Client: The target is crossover junction endodeoxyribonuclease RusA: MELKFTVHGEPKGKGRPRFNTKTGHAITPKDTVIYENLVRMEYLNQCGETKFPDDAMLDMRIKAYYTIPPSRPKKKKELMRAGIIRPTKKPDMDNCIKIIADALNKIAYHDDTQIVDCQVRKFYSDDPRVEVRILDIKSPVNK

The starting nanobody, numbered sequentially like the target, is: QVQLVESGGGLVQPGRSLRLSCAASGYDTDDDVIAWYRQAPGKQRELVASIVGDEYTKYADSVKGRFTISRDNGKNTVYLQMNSLKPEDTAVYYCNVLFKDYWGQGTQVTVSS

Co-folded model of the target and the binder:
């Protein structure tokens, strides 16, 4: 089984709101609690109430897309869009994993101790977001 | 003591509008996901719209473009503006703090000629 969903908005940083524009397109999480609830809302809307079995071994894969700083030279921004220049800034990889995994406890799976493999990649984008993919790894003792 | 109170339901003709309110007391909902659900007779309860923070919103496909969820944090109240109502929108509408077992009594919306 494989589930995918996208959390729109800047990858989680401690409690820093981003002001939306008049379009209503942007997401403005104020703190960790709001972001975890946004993760849960996005999961429900995109994956429904689907839940992995309590004994499943899970592989969680995360792509975090950070805002391209507007002050950068045009050529550097193009390299960021192309994935050649990648972010070396907060939130750190471990914090990206932790906030997603914690938010989905009792929702996508019973407990994040079920996650036995994890991959996190950080990129820049004009569309800041976190893409999450969760896969059920076949048990070698499944008969 | 935590309460959610839905209001603003009623009987309206197709094509008309209603605005539902979900007022919370005893609990500050600013950081939570507030969701509107509806349940028609003989049908399962369905998620209609949800909001987190000031402006992050999601809608069921059946109501996109017709319904708008919004929040007034100063009043601890979430609204559902329902435009271009159809007979299929007839249901009891409930608000809920998502992933918490806390529900109001609901408000009836009936769309009939």
């Amino acid at each position: 089984m494989e589930l995918k969903f996208t959390v729109h908005g800047e990858p989680k940083g401690k409690g820093r709101p981003r002001f939306n524009t008049k379009t209503g397109h942007a997401i403005t999480p104020k703190d960790t609690v709001i972001y975890e609830n946004l993760v849960r809302m996005e999961y429900l809307n995109q994956c429904g109430e689907t839940k992995f079995p309590d004994d499943a071994m899970l592989d969680m894969r995360i792509k975090a897309y950070y805002t391209i700083p507007p002050s950068r030279p045009k050529k550097k921004k193009e390299l960021m869009r192309a994935g050649i220049i990648r972010p070396t800034k907060k939130p750190d990889m471990d914090n990206c994993i932790k906030i997603i995994a914690d938010a989905l406890n009792k929702i996508a799976y019973h407990d994040d101790t079920q996650i036995v493999d994890c991959q996190v990649r950080k990129f820049y984008s004009d569309d800041p977001r976190v893409e999450v993919r969760i896969l059920d790894i076949k048990s070698p003792v499944n008969k | 003591q935590v309460q959610l109170v839905e209001s603003g339901g009623g009987l309206v003709q197709p094509g008309r509008s209603l605005r539902l309110s979900c007022a919370a007391s005893g609990y500050d909902t600013d950081d939570d996901v507030i969701a509107w659900y509806r349940q028609a007779p003989g049908k399962q309860r369905e998620l209609v719209a949800s909001i987190v923070g000031d402006e992050y919103t999601k809608y069921a496909d059946s109501v996109k473009g017709r319904f708008t969820i919004s929040r007034d944090n100063g009043k601890n109240t979430v609204y559902l503006q329902m435009n271009s109502l159809k007979p299929e929108d007839t249901a009891v509408y409930y608000c809920n703090v998502l992933f918490k077992d806390y529900w109001g009594q609901g408000t009836q919306v009936t769309v009939s000629s």

Consultant: All structures and binding effects discussed here are predicted by computation rather than measured.

Client: What does the binder substitution L98V do?

Consultant: Predicted affinity increases, so this becomes the reference, the design that further steps build on. In CDR3, leucine and valine both rest against target L44. The shorter side chain may fit that hydrophobic spot more comfortably.

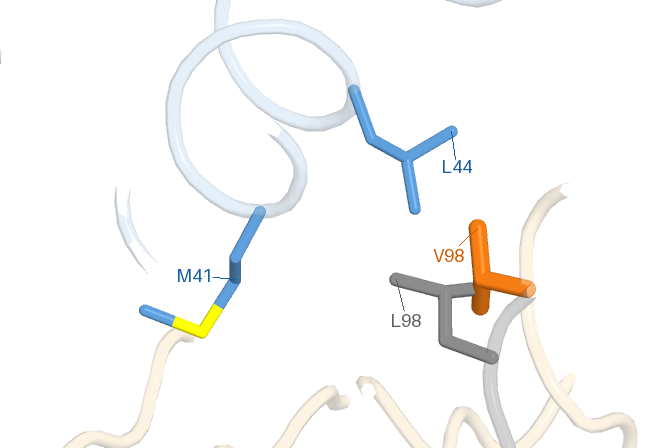
L98V beside target M41 and L44, with the old side chain gray, the new one orange and target residues blue. These views use one predicted model apiece and draw its polar contacts as dashes; the discussion ignores those that don't recur across predictions.

Client: And D32Q, in CDR1?

Consultant: It is a better predicted binder and the new reference. Aspartate grazes target N37, while glutamine grazes target V33 as well. Elsewhere, binder F99 gains target M41, but binder D31 loses its salt bridge to target K30, and binder L47 and S50 leave target L44 and M41. These mixed changes don't clearly explain the gain.

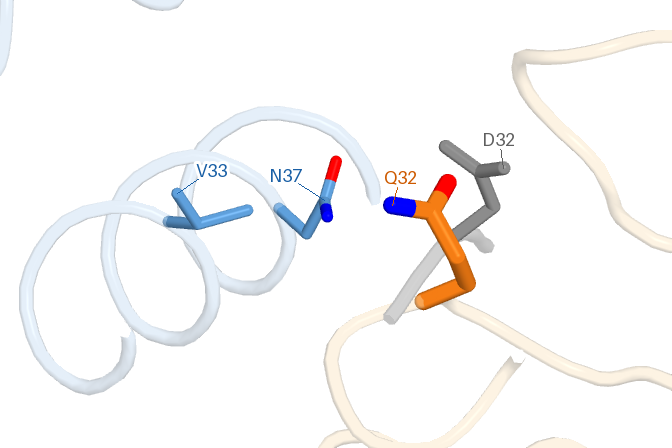
D32Q with target V33 and N37.

Client: What about V33Q+V52I?

Consultant: Predicted affinity decreases sharply, and the reference stays. Binder V33 lies against target N37 and M41, and binder V52 against target N37 and L38. The variant has no reliable placement on the target. Added polarity or bulk may disturb this close fit, but neither substitution can be singled out.

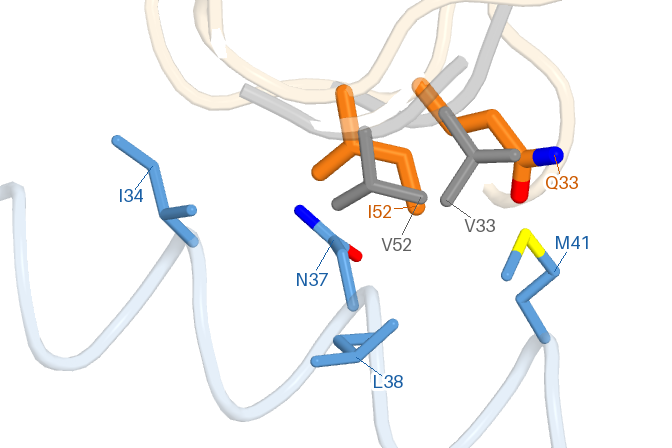
V33Q+V52I with target I34, N37, L38 and M41.

Client: How does D28E fare?

Consultant: Predicted affinity is essentially unchanged, so D28 stays. Neither acidic side chain makes lasting contact with the target from this CDR1 position, which probably makes the extra length unimportant.

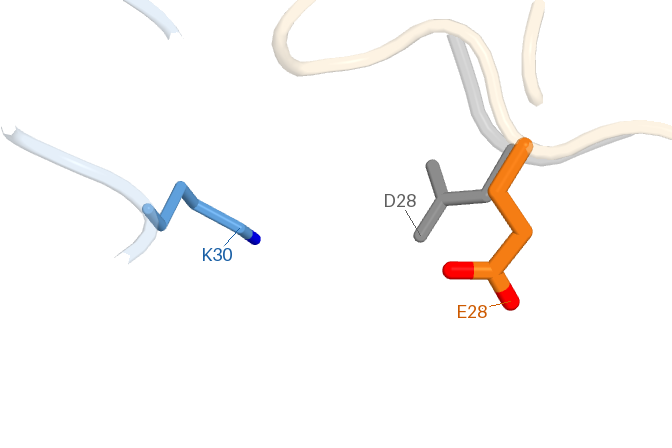
D28E with target K30.

Client: What comes of D31Y+Q32D+K58N?

Consultant: A much poorer predicted binder, which is set aside. In the reference, binder D31 touches target V33 and I34 and makes a backbone hydrogen bond to N37, binder Q32 brushes the same helix, and binder K58 forms a salt bridge with target E42. Asparagine lacks the charge for that bridge, but the variant's position is too uncertain to trace the damage.

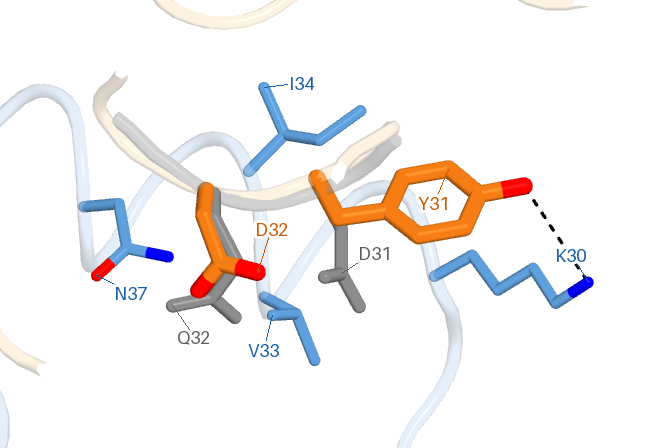
D31Y+Q32D with target K30, V33, I34 and N37.

Client: And the binder's V33T alone?

Consultant: Predicted affinity decreases steeply, so valine stays. Its packing against target N37 and M41 gives way to a complex with no dependable arrangement. Threonine is nearly valine's shape, with a hydroxyl replacing a methyl, which suggests that this site beside methionine needs a nonpolar side chain.

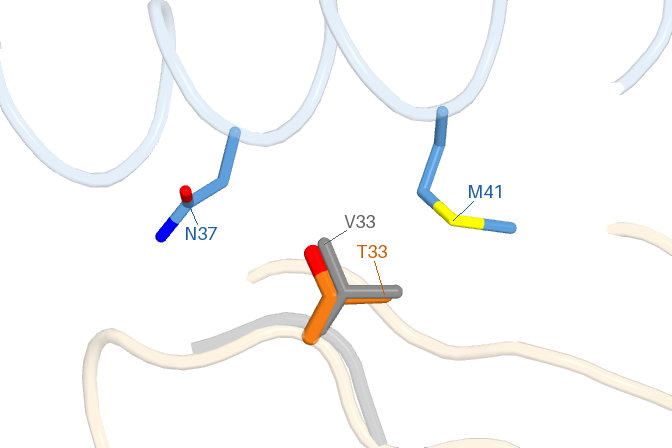
V33T with target N37 and M41.

Client: What happens with D30S+D101N?

Consultant: Predicted affinity increases, and both substitutions enter the reference. Binder position 30 trades a salt bridge with target K30 for a hydrogen bond. Position 101, in CDR3, has no persistent target contact before or after. Each substitution removes a negative charge, possibly making it easier to shed water on binding, but their contributions can't be separated.

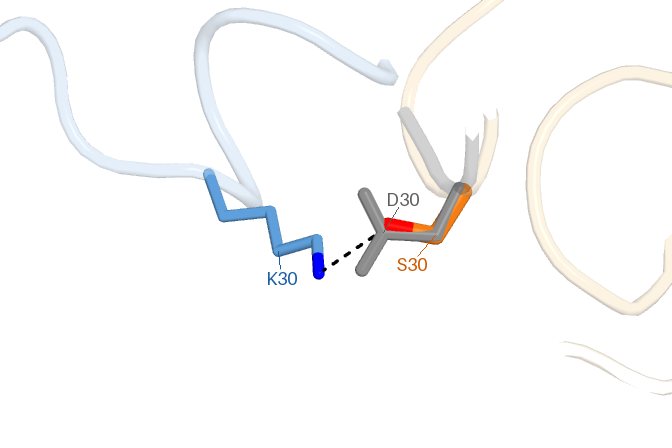
D30S with target K30.

Client: What about D31Y+Y56R?

Consultant: This is a far poorer predicted binder and isn't kept. Binder Y31 retains aspartate's contacts with target K30, V33, I34 and N37. In CDR2, R56 meets target L38 as tyrosine does, adding a hydrogen bond to the backbone of target H8. However, binder S30 loses its bond to target K30. A new hydrogen bond evidently doesn't guarantee a gain.

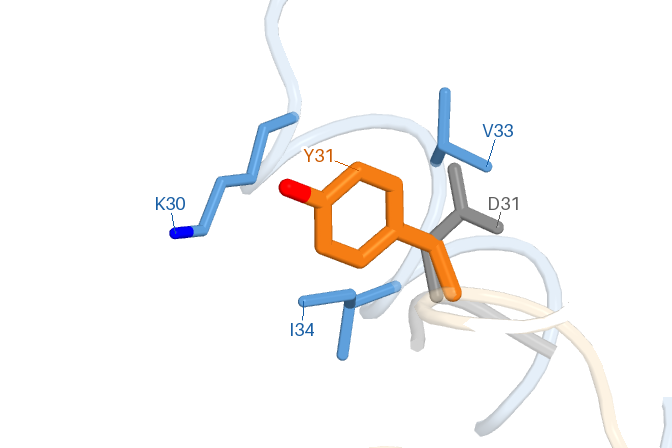
D31Y with target K30, V33 and I34.

Client: How does Q32D+K58R turn out?

Consultant: Predicted affinity decreases, leaving the reference as it is. Binder R58 keeps the bridge to target E42 and adds packing along M41, E42 and N45, while binder D32 grazes only target N37. Binder D31, L47 and S50 regain their starting contacts, but S30 loses target K30 and F99 loses target M41. Much of this reverses the D32Q step, so aspartate may be the liability.

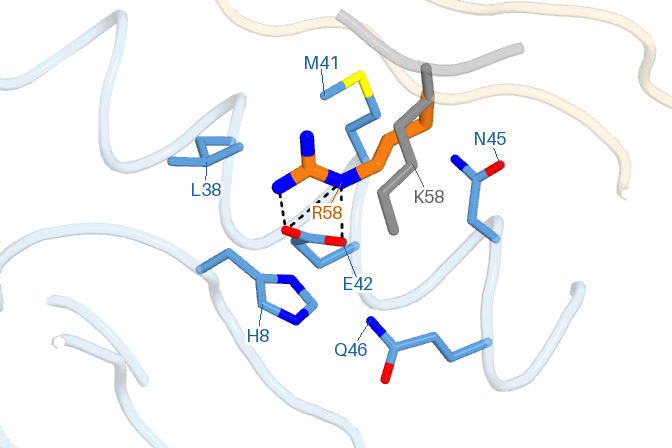
K58R with target M41, E42, N45 and nearby residues.

Client: And D31Y by itself?

Consultant: It is a much poorer predicted binder, so D31 remains. Tyrosine preserves the packing against target K30, V33 and I34 and the backbone bond to N37, yet binder S30 again loses its bond to target K30. The bulky ring may unsettle its neighbour, and this substitution alone could account for the D31Y+Y56R result.

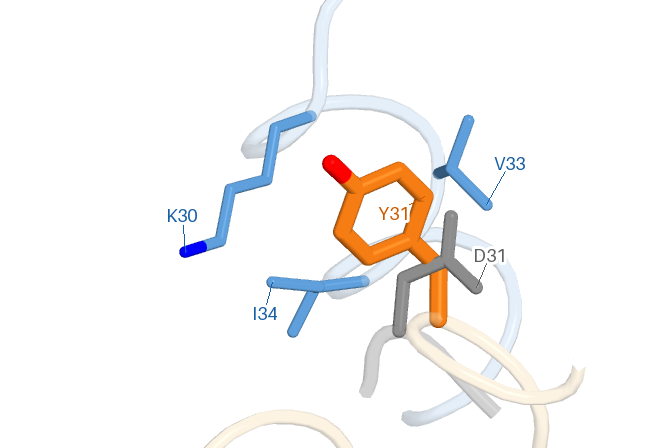
D31Y beside target K30, V33 and I34.

Client: What does V33Y+V52N+F99T do?

Consultant: Predicted affinity decreases greatly, and none is retained. The two binder valines cover target N37, L38 and M41, while binder F99 lies against target R40, M41, L44 and I107. The variant has no trustworthy bound arrangement. Crowding at 33, polarity at 52 and losing the ring at 99 could each contribute.

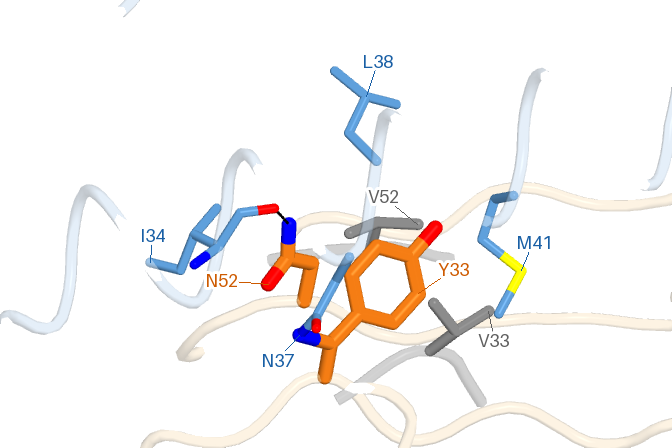
V33Y+V52N with target I34, N37, L38 and M41.

Client: What does V33I+K58R+F99Y do?

Consultant: It gives a better predicted binder, which becomes the reference. Binder I33 stays nonpolar and reaches target R40 as well as N37 and M41. Binder R58 keeps the bridge to target E42 and also lies along M41 and N45. Binder Y99 holds target R40 and I107 but gives up M41 and L44. Meanwhile, binder L47 meets target L44, and binder S50 touches target M41 and hydrogen-bonds to N45. Broader packing along the helix plausibly helps, though the credit belongs to the combination.

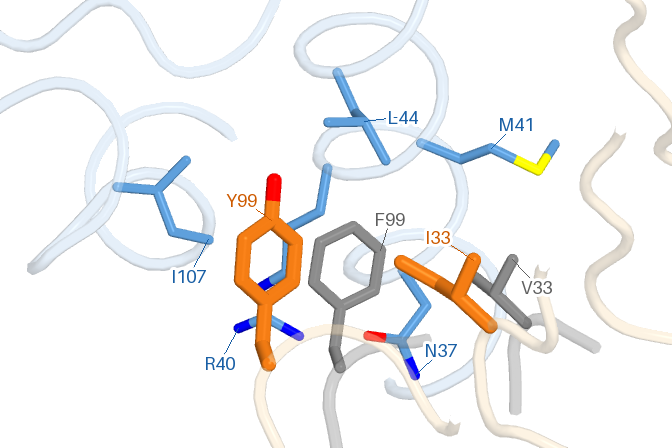
V33I+F99Y with target N37, R40, M41, L44 and I107.

Client: How about D31Y+Y56L?

Consultant: Predicted affinity decreases, and the pair is dropped. Binder Y31 gains a hydrogen bond to target K30 but leaves target V33, and binder S30 loses its own bond to that lysine. Binder L56 keeps target L38 without tyrosine's reach to I34. Either substitution could contribute to the decline.

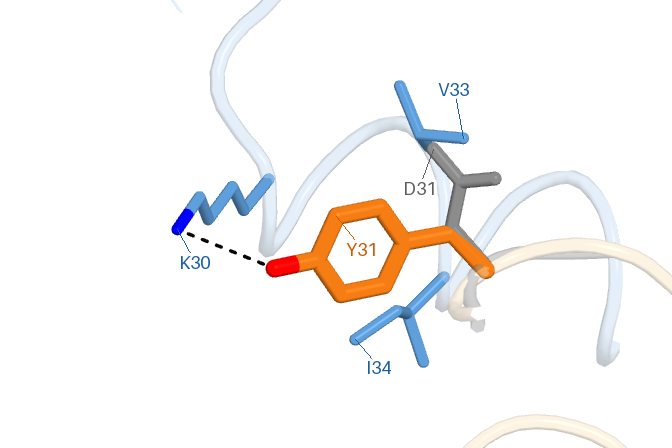
D31Y near target K30, V33 and I34.

Client: And S30N+R58M+V98L?

Consultant: That is a far poorer predicted binder, so the reference holds. Binder N30 loses serine's bond to target K30. Binder M58 lies along target M41, E42 and N45 but cannot form a salt bridge, and L98 still touches target L44. Binder I33 also loses target R40, and S50 its bond to target N45. The missing polar links may matter, as may undoing L98V.

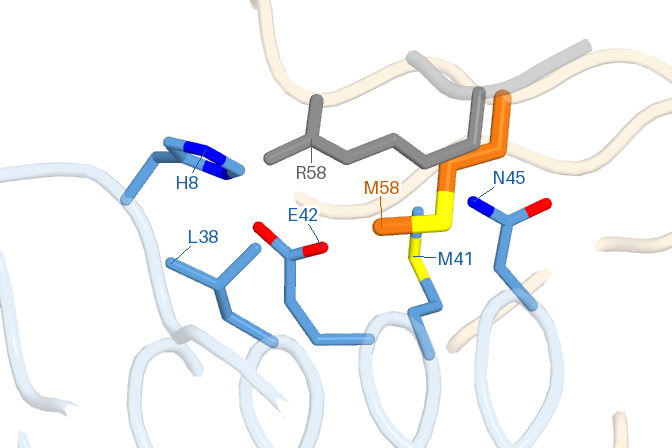
R58M with target H8, L38, M41, E42 and N45.

Client: What is the effect of I51L?

Consultant: Predicted affinity stays about level, and I51 is retained. Both isomers only skim target M41 from CDR2, so rearranging the branch probably changes little at the interface.

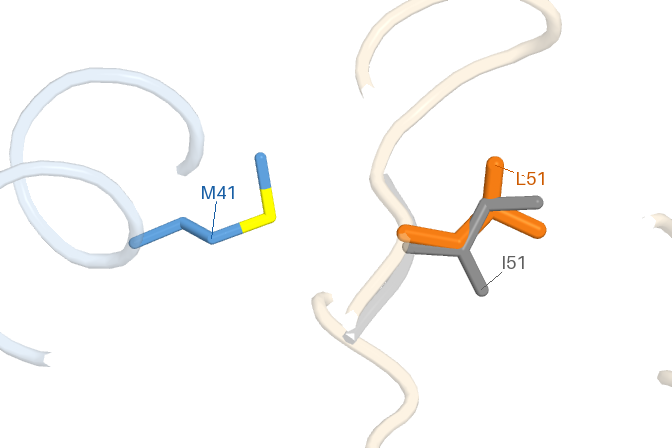
I51L with target M41.

Client: And I51L+R58Q+Y99P?

Consultant: Predicted affinity decreases sharply, so nothing carries forward. The variant cannot be placed reliably. Glutamine lacks the charge that binder R58 offers target E42, while proline removes the aromatic ring lying against target R40 and I107 and constrains the CDR3 backbone. Since I51L alone is neutral, those two are likelier causes.

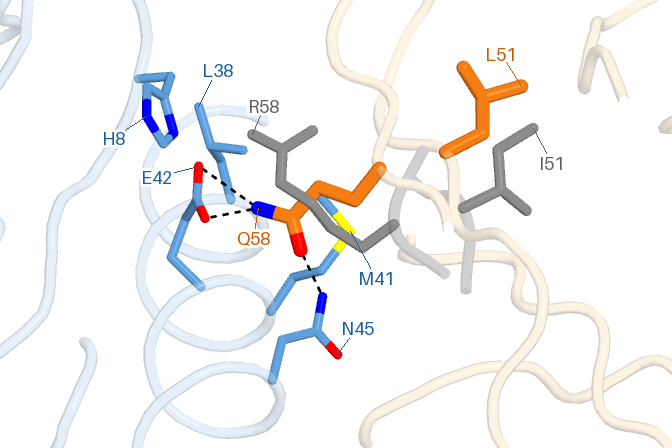
I51L+R58Q with target H8, L38, M41, E42 and N45.

Client: What about Q32D+R58K?

Consultant: It is a much poorer predicted binder and isn't adopted. Binder K58 keeps arginine's contacts with target M41, E42 and N45. Binder D32 loses a light touch on target V33, and binder Y56 loses target I34. Such small changes don't explain so large a drop, although its direction agrees with the earlier preference for Q32.

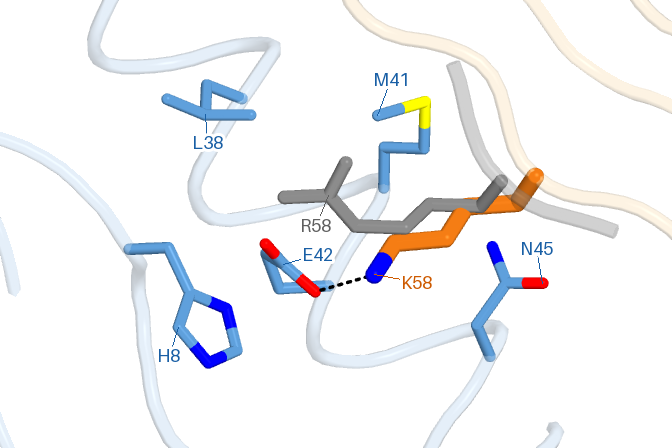
R58K with target H8, L38, M41, E42 and N45.

Client: Which design is best overall?

Consultant: The one carrying D30S+D32Q+V33I+K58R+L98V+F99Y+D101N, a far better predicted binder than the start, with a confidently modelled interface: QVQLVESGGGLVQPGRSLRLSCAASGYDTSDQIIAWYRQAPGKQRELVASIVGDEYTRYADSVKGRFTISRDNGKNTVYLQMNSLKPEDTAVYYCNVVYKNYWGQGTQVTVSS

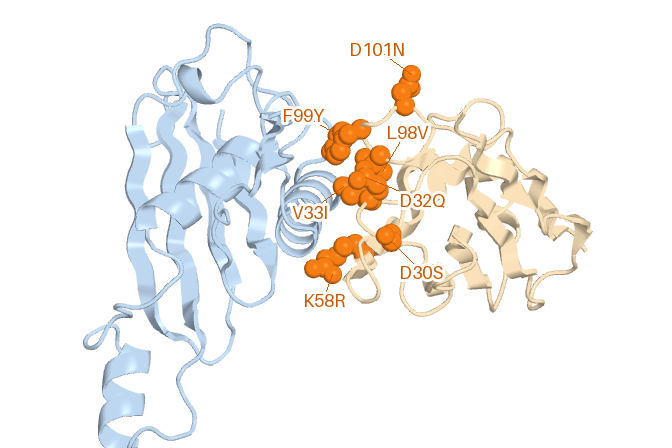
The whole final complex, with the target pale blue, the binder pale orange and side chains that differ from the start as orange spheres.

Client: So what does this target want from a binder?

Consultant: The predictions favor nonpolar cover over the target's helical face from I34 to L44, with polar links at either end. On the binder, that means aliphatic I33 and V52 around target N37 and M41, compact V98 and framework L47 against target L44, aromatic Y56 over target I34 and L38, and an aromatic ring at 99 against target R40 and I107.

At one end, they favor a positive residue at binder 58 for target E42, with binder S50 bonding to target N45. At the other, they favor small, polar S30 for target K30, alongside binder D31 and neutral Q32.

Single substitutions argue against tyrosine at binder 31, aspartate at 32, threonine at 33 and leucine at 98. Losing the charge at 58 or the aromatic ring at 99 also looks unfavorable, but that evidence, like the preferences at 30, 52 and 56, comes only from combined substitutions.